The binding site on this bacterial flavin reductase like domain-containing protein poses a mixed chemical problem. Acidic and basic side chains lie close together, alongside histidines, small helical residues and a group of aromatics. A binder has to cover the nonpolar surfaces while leaving the charged groups either paired or in contact with water.

Target sequence: MLSETGTQFFGYYPGTVALVTAEHAGVRNVMAAGWHTALSAQPPMYGVLIGRERATHGLVAGSGTFGINFLPASHAKPIQGTGVLSLHDLPQKDKLTRLGLQTLPDAPLALADAYLYYRCRVIQTVPTGDHDLFVGEVLEVRHDPTFYDDRRLFTGEAAVYLGRSSYVKTTQGREIYLPESFD

The binder is a nanobody of 123 residues, with this starting sequence: EVQLLESGGGEVQPGGSLRLSCAASGFTSSDYAVSWYRQAPGKQREWVSTIYFTGVTVYAESVKGRFTISRDNAKNTLYLQMSSLRAEDTAVYYCAKFKDNGDEIFGPSDFYWGQGTLVTVKP

Computed backbone of the complex, before any changes:
């Protein structure tokens, strides 16, 4: 039964968490983002909302580029770590090293442990209250084929964020509904 | 103790210029993102501009091309150079620094605020 609730109830989780990577002026960072979405299939576009106070906001704004990374459920702890540690407060200004995260040699925004990676060029920035939506054109996609079946459907365990540092993981039990399922 | 002290406000004619200052203490401003906000009478506080520790600057659309944020690291001081001022720029201007709340994925951000400096653009 639905009940009346205040506007500061962020119960739209459960949801996936994207790890936003960015680099500018010799500084790199990674940040967990619960607010992200595909925006267009043609051209391919992906969006992420970043608070203007976040260190990663400045890196994306300055470079015009960001990475979107999805990590499996086994990485929930470092996923949460990227969202609670601020680059501003780290002496070496290197959150990736602090959390034991590595990038690929030929793709400095791609996390080595990601099962899916998008490299995005910012084509628009849209103010949305205390965040900006960075609208990205997807220029590069990489995936780990061991996490997908021969129909390119995800077969791993995804981290599902519930809010307030809490996660569950997806499990087996895929259900498929074809048009004839509705006859 | 984190403190932010704004100065440089005053009265100005339309089309005029002013330079606001924000003296920071209790932290090294070049290690952080620091912002200017403003609040017109009867309105909510609105974001104006941010300078990031990398030197990147961003601006609200309403002030882009007219306002310039900068930082003097030796003085630990931020500036807002305002030009081509309009009546709608009349507001109390605040300097702000993000206050880490430990849950950056989710939840409202908090800030250290200065006390503000009034800018009045005459009609």

All structures and binding outcomes here come from computation, not measurement. Residues are numbered sequentially along each chain, not by an antibody scheme. Each mutant is compared with the parent sequence, meaning the best design up to that point. In the starting model, all three binding loops (CDR1, CDR2 and CDR3) meet the target, as does framework Trp47.

## Mutant 1: positions 31 and 54

Aspartate 31 to leucine in CDR1 is combined with threonine 54 to serine in CDR2. Asp31 only grazes target His88 and Lys93, and Thr54 lies at the edge of target His24 and Leu59. The modelled interaction gets much weaker. No reliable bound arrangement emerges, and such marginal contacts neither explain the loss nor single out one mutation.

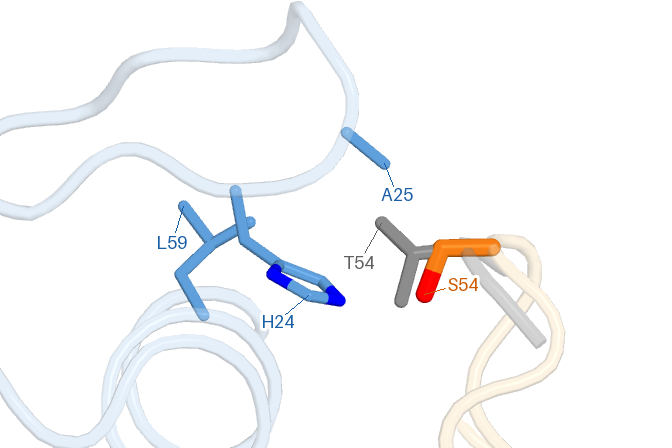
Threonine 54 to serine, overlaid on the parent pose, with the old side chain gray, the new one orange and target His24, Ala25 and Leu59 blue. These views use one predicted model apiece and draw its polar contacts as dashes; the text goes by what most predictions agree on, which may be fewer bonds.

## Mutant 2: position 56

Valine 56 to serine replaces a CDR2 side chain that rests against target Gly62. This is predicted to impair binding severely, leaving the nanobody's placement uncertain. A helical glycine exposes a flat patch of backbone, which valine probably covers better than a small, polar serine.

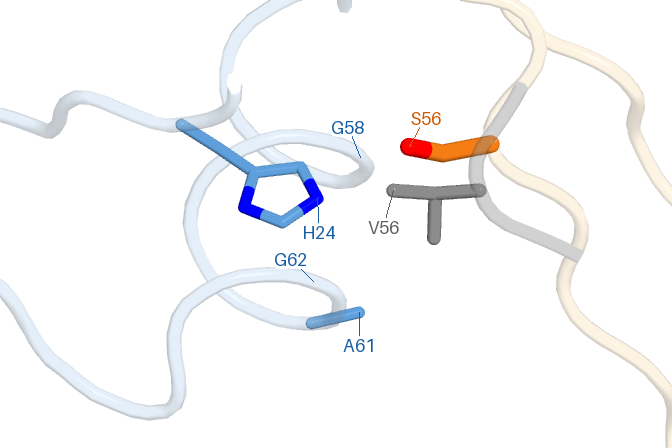
Valine 56 to serine, with target His24, Gly58, Ala61 and Gly62.

## Mutant 3: position 102

Glycine 102 to arginine adds a long, charged side chain where CDR3 just brushes target Val84. The modelled interaction gets stronger, and Arg102 joins the parent sequence. The contacts do not explain why, since the arginine sits near target Arg54, another positive charge. One possibility is that replacing the flexible glycine favors a different loop shape.

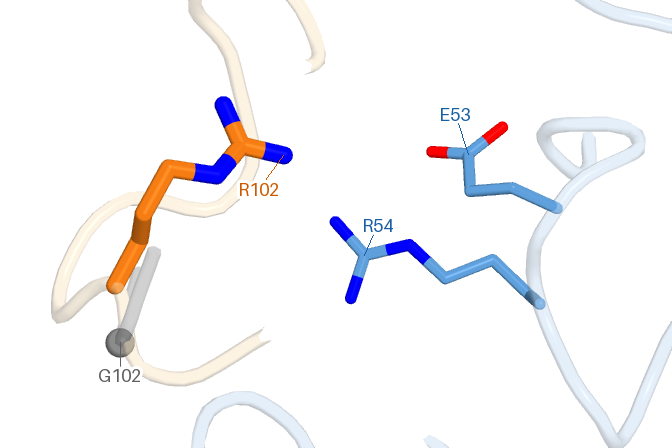
Glycine 102 to arginine, with target Glu53 and Arg54.

## Mutant 4: position 56

Valine 56 to glutamine alters a residue that now contacts both His24 and Gly62 of the target. The mutation is predicted to impair binding greatly, and the complex has no well-defined arrangement. Taken with serine, this suggests that the position needs a compact, nonpolar side chain.

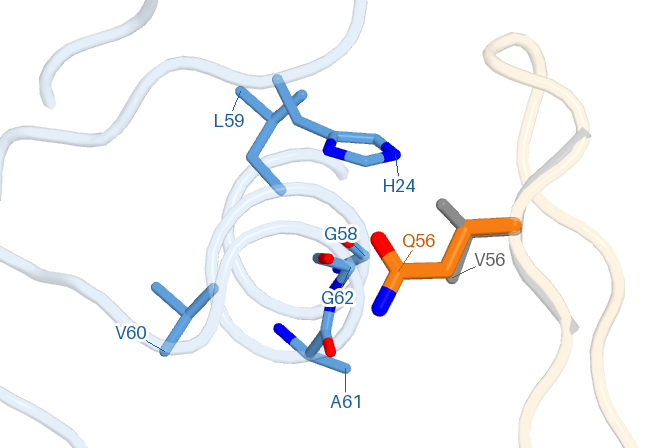
Valine 56 to glutamine, overlaid on the parent pose, with target His24 and Gly58 through Gly62.

## Mutant 5: position 105

Isoleucine 105 to serine changes a CDR3 residue that, in the current parent model, makes only glancing contact with target Arg54 and Tyr161. The modelled interaction gets weaker. Ser105 forms backbone hydrogen bonds with target Ala32, Gly34 and Trp35, lies against target Ala33 and bonds to the backbone of target Leu49. These bonds may do little more than replace bonds to water, without compensating for the lost hydrophobic side chain.

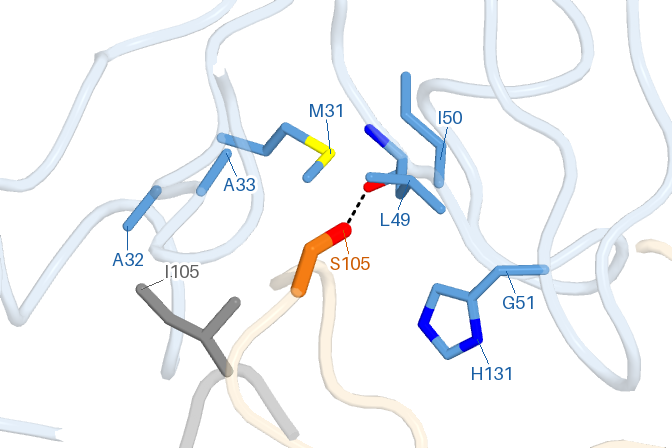
Isoleucine 105 to serine, with the parent overlaid on the mutant pose near target Ala32, Ala33, Leu49 and His131.

## Mutant 6: position 32

Tyrosine 32 to aspartate removes a CDR1 side chain that lies against target His88 and hydrogen bonds to target Asp89. The change is predicted to impair binding. Asp32 still contacts His88 and hydrogen bonds to it, but brings a negative charge close to Asp89. Binder Ala33 also loses its backbone bond to His88, and both effects probably contribute.

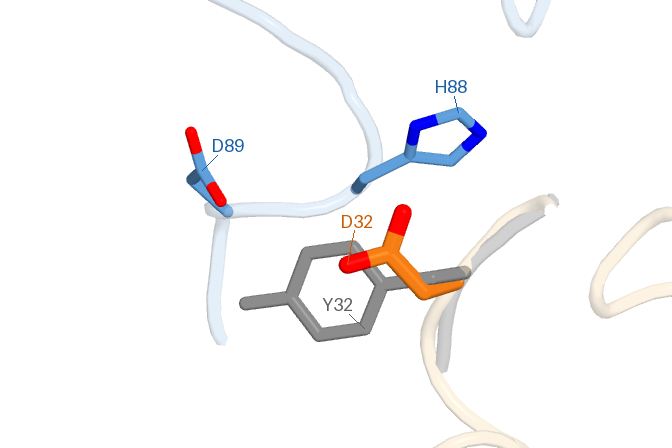
Tyrosine 32 to aspartate, with target His88 and Asp89.

## Mutant 7: position 33

Alanine 33 to histidine enlarges the CDR1 residue whose backbone hydrogen bonds to target His88. Here the modelled interaction gets far weaker, and the nanobody cannot be placed with confidence. With the backbone so near the target, there may be no room for a ring.

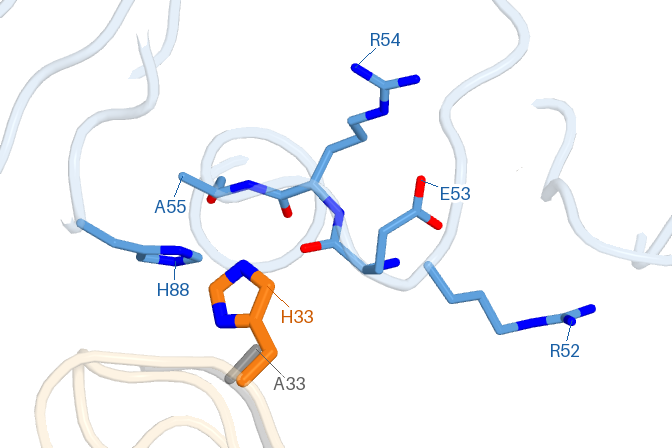
Alanine 33 to histidine, with target Arg52 through Ala55 and His88.

## Mutant 8: position 111

Phenylalanine 111 to tyrosine adds a hydroxyl to a CDR3 ring that leans on target Glu53. The addition is predicted to impair binding. Tyr111 keeps the same contact, so the cause is unclear, although the hydroxyl gains no hydrogen bond to the target.

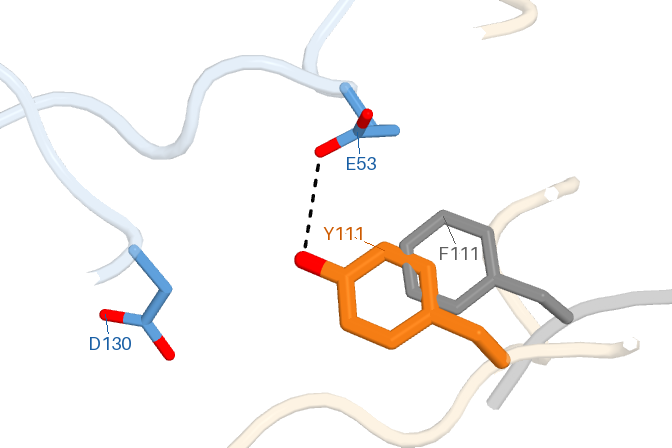
Phenylalanine 111 to tyrosine, with target Glu53 and Asp130.

## Mutant 9: position 52

Tyrosine 52 to asparagine shortens a CDR2 residue that covers target His57 and Gly58 and hydrogen bonds to His57 and the backbone of target Arg52. A much weaker modelled interaction results, with no dependable binding geometry. Asparagine can form hydrogen bonds, but probably lacks the reach and flat surface to do both of tyrosine's jobs.

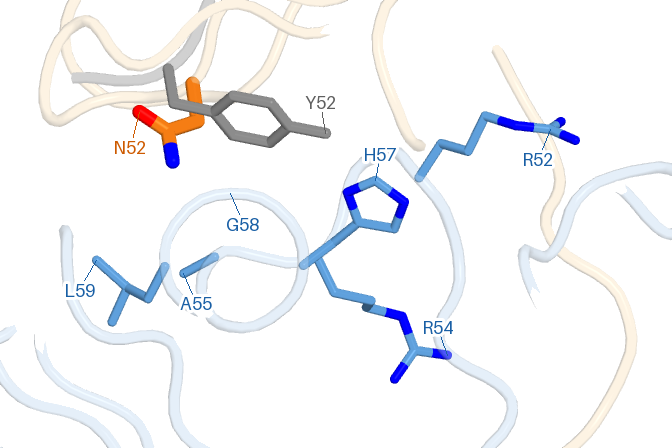
Tyrosine 52 to asparagine, with target Arg52, His57, Gly58 and their neighbors.

## Mutant 10: positions 29 and 33

Serine 29 to phenylalanine and alanine 33 to threonine are made together in CDR1. Ser29 has no consistent target contact, while Ala33 bonds through its backbone to target His88. The pair is predicted to improve binding, and both mutations are carried forward.

Thr33 keeps the backbone bond and adds packing and another hydrogen bond to His88, whereas Phe29 finds no stable partner. Elsewhere, binder Asp31 gains a salt bridge with target Lys93, and binder Tyr32 and Tyr52 settle against target Asp89 and Arg52, respectively. The contacts point to the small, polar threonine, but neither mutation is tested alone.

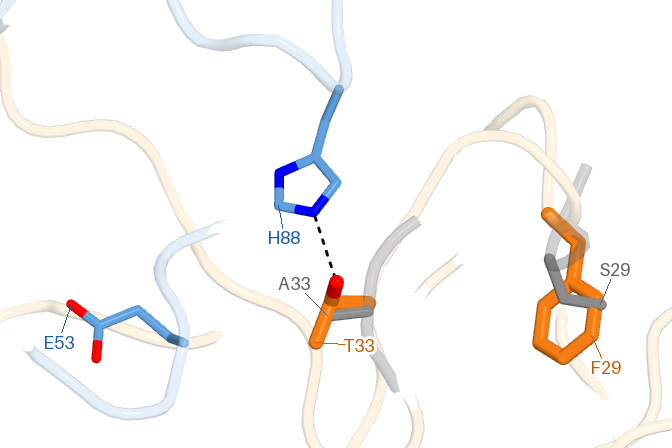
Alanine 33 to threonine and serine 29 to phenylalanine, with target Glu53 and His88.

## Mutant 11: position 32

Tyrosine 32 to threonine replaces a residue that now lies across target His88 and Asp89, still hydrogen bonding to the latter. The modelled interaction gets weaker. Thr32 scarcely reaches His88 and seems too short to span the two residues. Binder Glu104 also loses contact with target Tyr161.

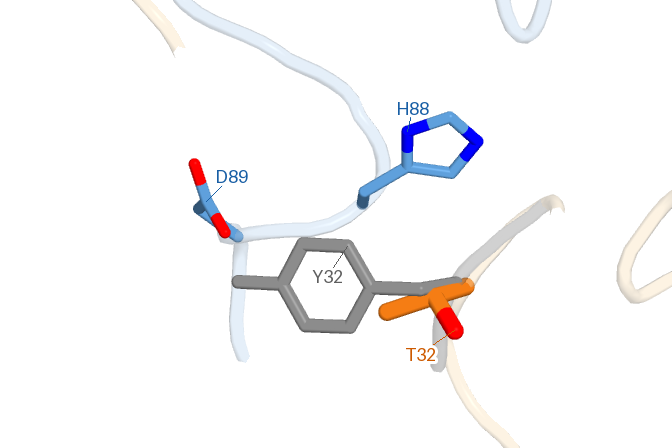
Tyrosine 32 to threonine, with target His88 and Asp89.

## Mutant 12: position 100

Aspartate 100 to phenylalanine exchanges a CDR3 carboxylate near target Asp89 for a neutral ring. The modelled interaction gets stronger, and this mutant becomes the parent sequence. Phe100 rests on target Val84. The gain could reflect relief of charge repulsion, the new nonpolar contact, or both.

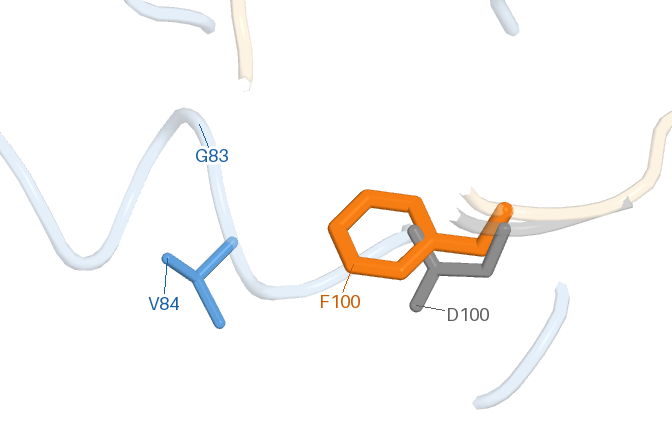
Aspartate 100 to phenylalanine, with target Gly83 and Val84.

## Mutant 13: position 32

Tyrosine 32 to leucine puts an aliphatic side chain in place of the one spanning target His88 and Asp89. It is predicted to impair binding sharply. Leu32 holds no lasting contact, binder Thr33 loses its backbone bond to His88, and binder Phe53 parts from target Lys93. Together with aspartate and threonine, this suggests that the site favors tyrosine's combination of ring, length and hydroxyl.

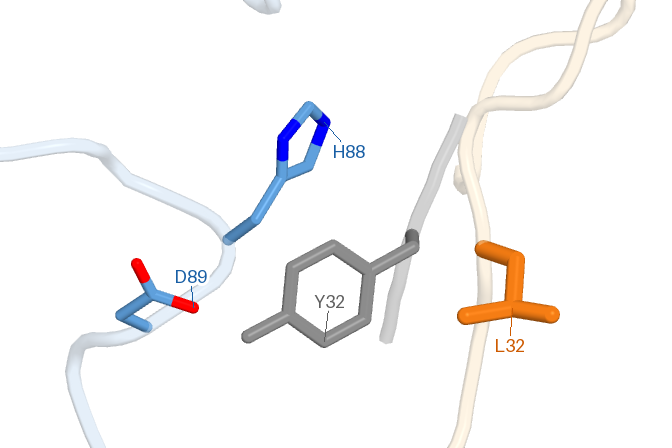
Tyrosine 32 to leucine, with target His88 and Asp89.

## Mutant 14: position 98

Phenylalanine 98 to alanine removes a CDR3 ring that sits against target Glu53. The mutation is predicted to improve binding and is retained. Ala98 still touches Glu53, while binder Phe100 leaves target Val84 and gains target Ser86 and His88. Binder Ile105 and Phe106 lose contact with target Val84 and Val17, respectively. The smaller residue may let the loop settle into a better overall fit.

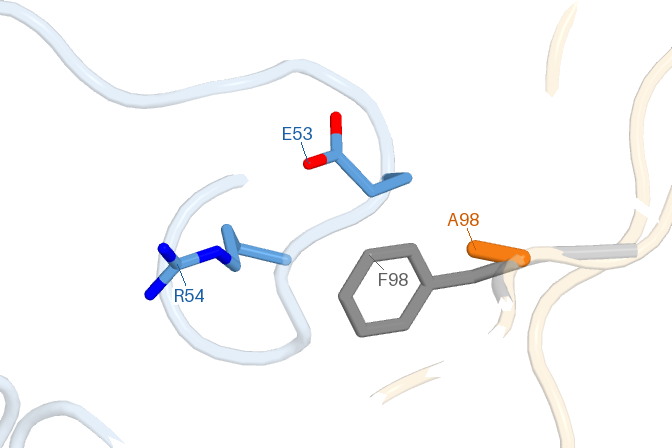
Phenylalanine 98 to alanine, with target Glu53 and Arg54.

## Mutant 15: position 106

Phenylalanine 106 to valine shrinks a CDR3 residue lying among target Phe10, Tyr13, Trp35 and Tyr161. Predicted binding is essentially unchanged, and the parent keeps Phe106. Val106 contacts target Tyr13, Gly34 and Trp35, so partial coverage of this aromatic patch appears sufficient.

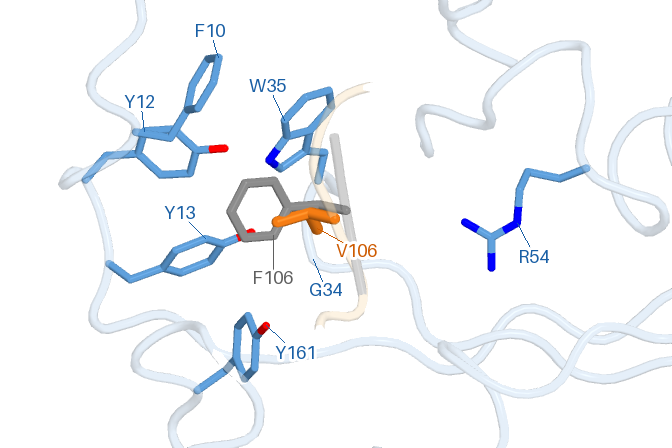
Phenylalanine 106 to valine, with target Phe10, Tyr13, Gly34, Trp35 and Tyr161.

## Mutant 16: position 100

Phenylalanine 100 to glycine deletes the side chain now touching target Glu53, Ser86 and His88. The modelled interaction stays about as strong, and Phe100 remains in the parent. Gly100 only skims target Val84, Ser86 and Asp89. Binder Arg102 gains contact with target Arg54, while binder Asp103 and Glu104 lose their salt bridges to target Arg164. Since the ring is dispensable here, the earlier gain at this position may owe more to removing aspartate.

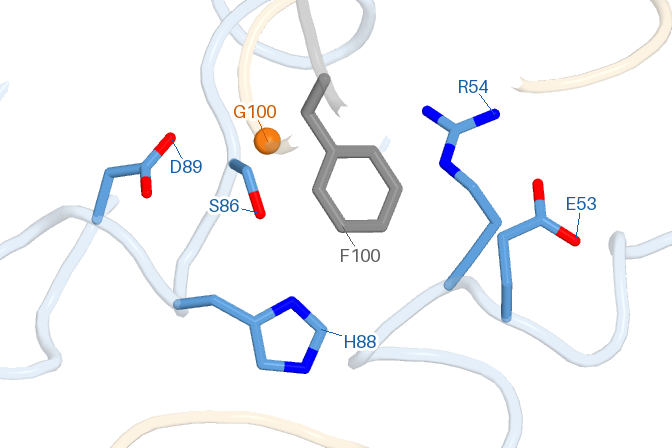
Phenylalanine 100 to glycine, with target Glu53, Arg54, Ser86, His88 and Asp89.

## Mutant 17: positions 98 and 104

Alanine 98 to tyrosine and glutamate 104 to tryptophan bring two aromatics into CDR3. Ala98 touches target Glu53, and Glu104 forms a salt bridge with target Arg164. Together they are predicted to impair binding. Tyr98 still meets Glu53, and Trp104 lies against target Gly163 and Arg164 without the charge pairing. Binder Phe100 loses target Ser86 and His88, which is consistent with crowding at position 98, but the two mutations' effects cannot be separated.

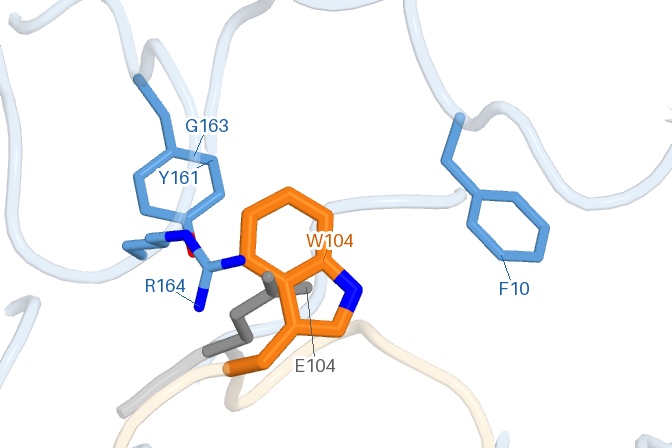
Glutamate 104 to tryptophan, with target Phe10, Tyr161, Gly163 and Arg164.

## Mutant 18: position 106

Phenylalanine 106 to histidine substitutes a polar ring for the one contacting target Phe10, Tyr13, Trp35 and Tyr161. The modelled interaction holds roughly level, leaving the parent unchanged. His106 sits against target Ala33, Trp35 and His131 and hydrogen bonds to the backbones of target Gly34 and Leu49. Binder Glu104 shifts from target Arg164 to Tyr161. The new polar contacts may offset the lost aromatic packing.

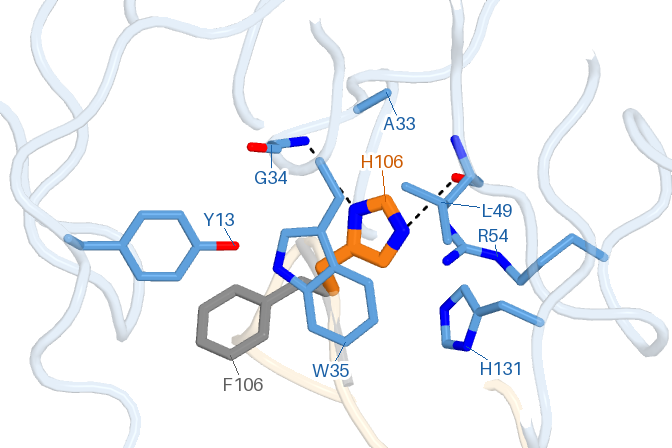
Phenylalanine 106 to histidine, with target Ala33, Gly34, Trp35, Leu49 and His131.

## What the predictions favor

The best design of the series is mutant 14, whose modelled interaction is much stronger than that of the starting sequence. It carries serine 29 to phenylalanine, alanine 33 to threonine, phenylalanine 98 to alanine, aspartate 100 to phenylalanine and glycine 102 to arginine, and its interface is predicted with confidence.

Final sequence: EVQLLESGGGEVQPGGSLRLSCAASGFTFSDYTVSWYRQAPGKQREWVSTIYFTGVTVYAESVKGRFTISRDNAKNTLYLQMSSLRAEDTAVYYCAKAKFNRDEIFGPSDFYWGQGTLVTVKP

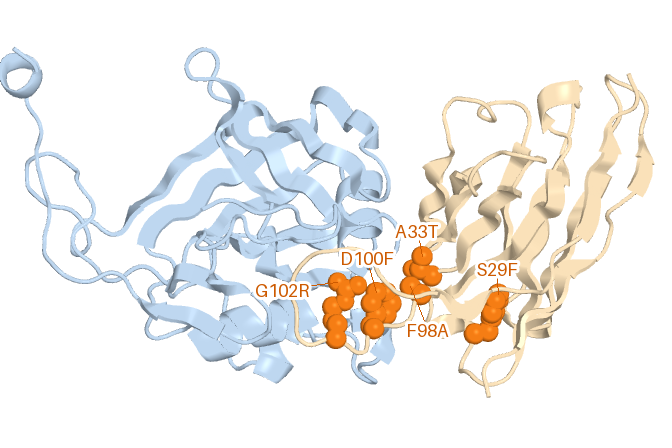
The whole final complex, with the target pale blue, the binder pale orange and side chains that differ from the start as orange spheres.

The predictions favor a precise fit in CDR1 and CDR2. Binder Tyr32 combines packing with hydrogen bonding at target His88 and Asp89, and binder Tyr52 does likewise around target Arg52, His57 and Gly58. Position 56 favors a compact hydrophobic residue over target Gly62. Position 33 favors a small one, with threonine able to hydrogen bond to target His88. Binder Trp47 and Phe53 also form part of the interface but are not varied.

In CDR3, the favored pattern is a small residue at position 98, an uncharged one at 100, arginine over glycine at 102, hydrophobic isoleucine at 105 and phenylalanine at 111. Position 106 accepts phenylalanine, valine or histidine beside target Trp35. The models argue against replacing either tyrosine, placing acids near target Asp89, making positions 56 or 105 polar, adding rings at 33 or 98, and combining Leu31 with Ser54 in the binder. Extra hydrogen bonds or a larger side chain do not by themselves bring stronger predicted binding.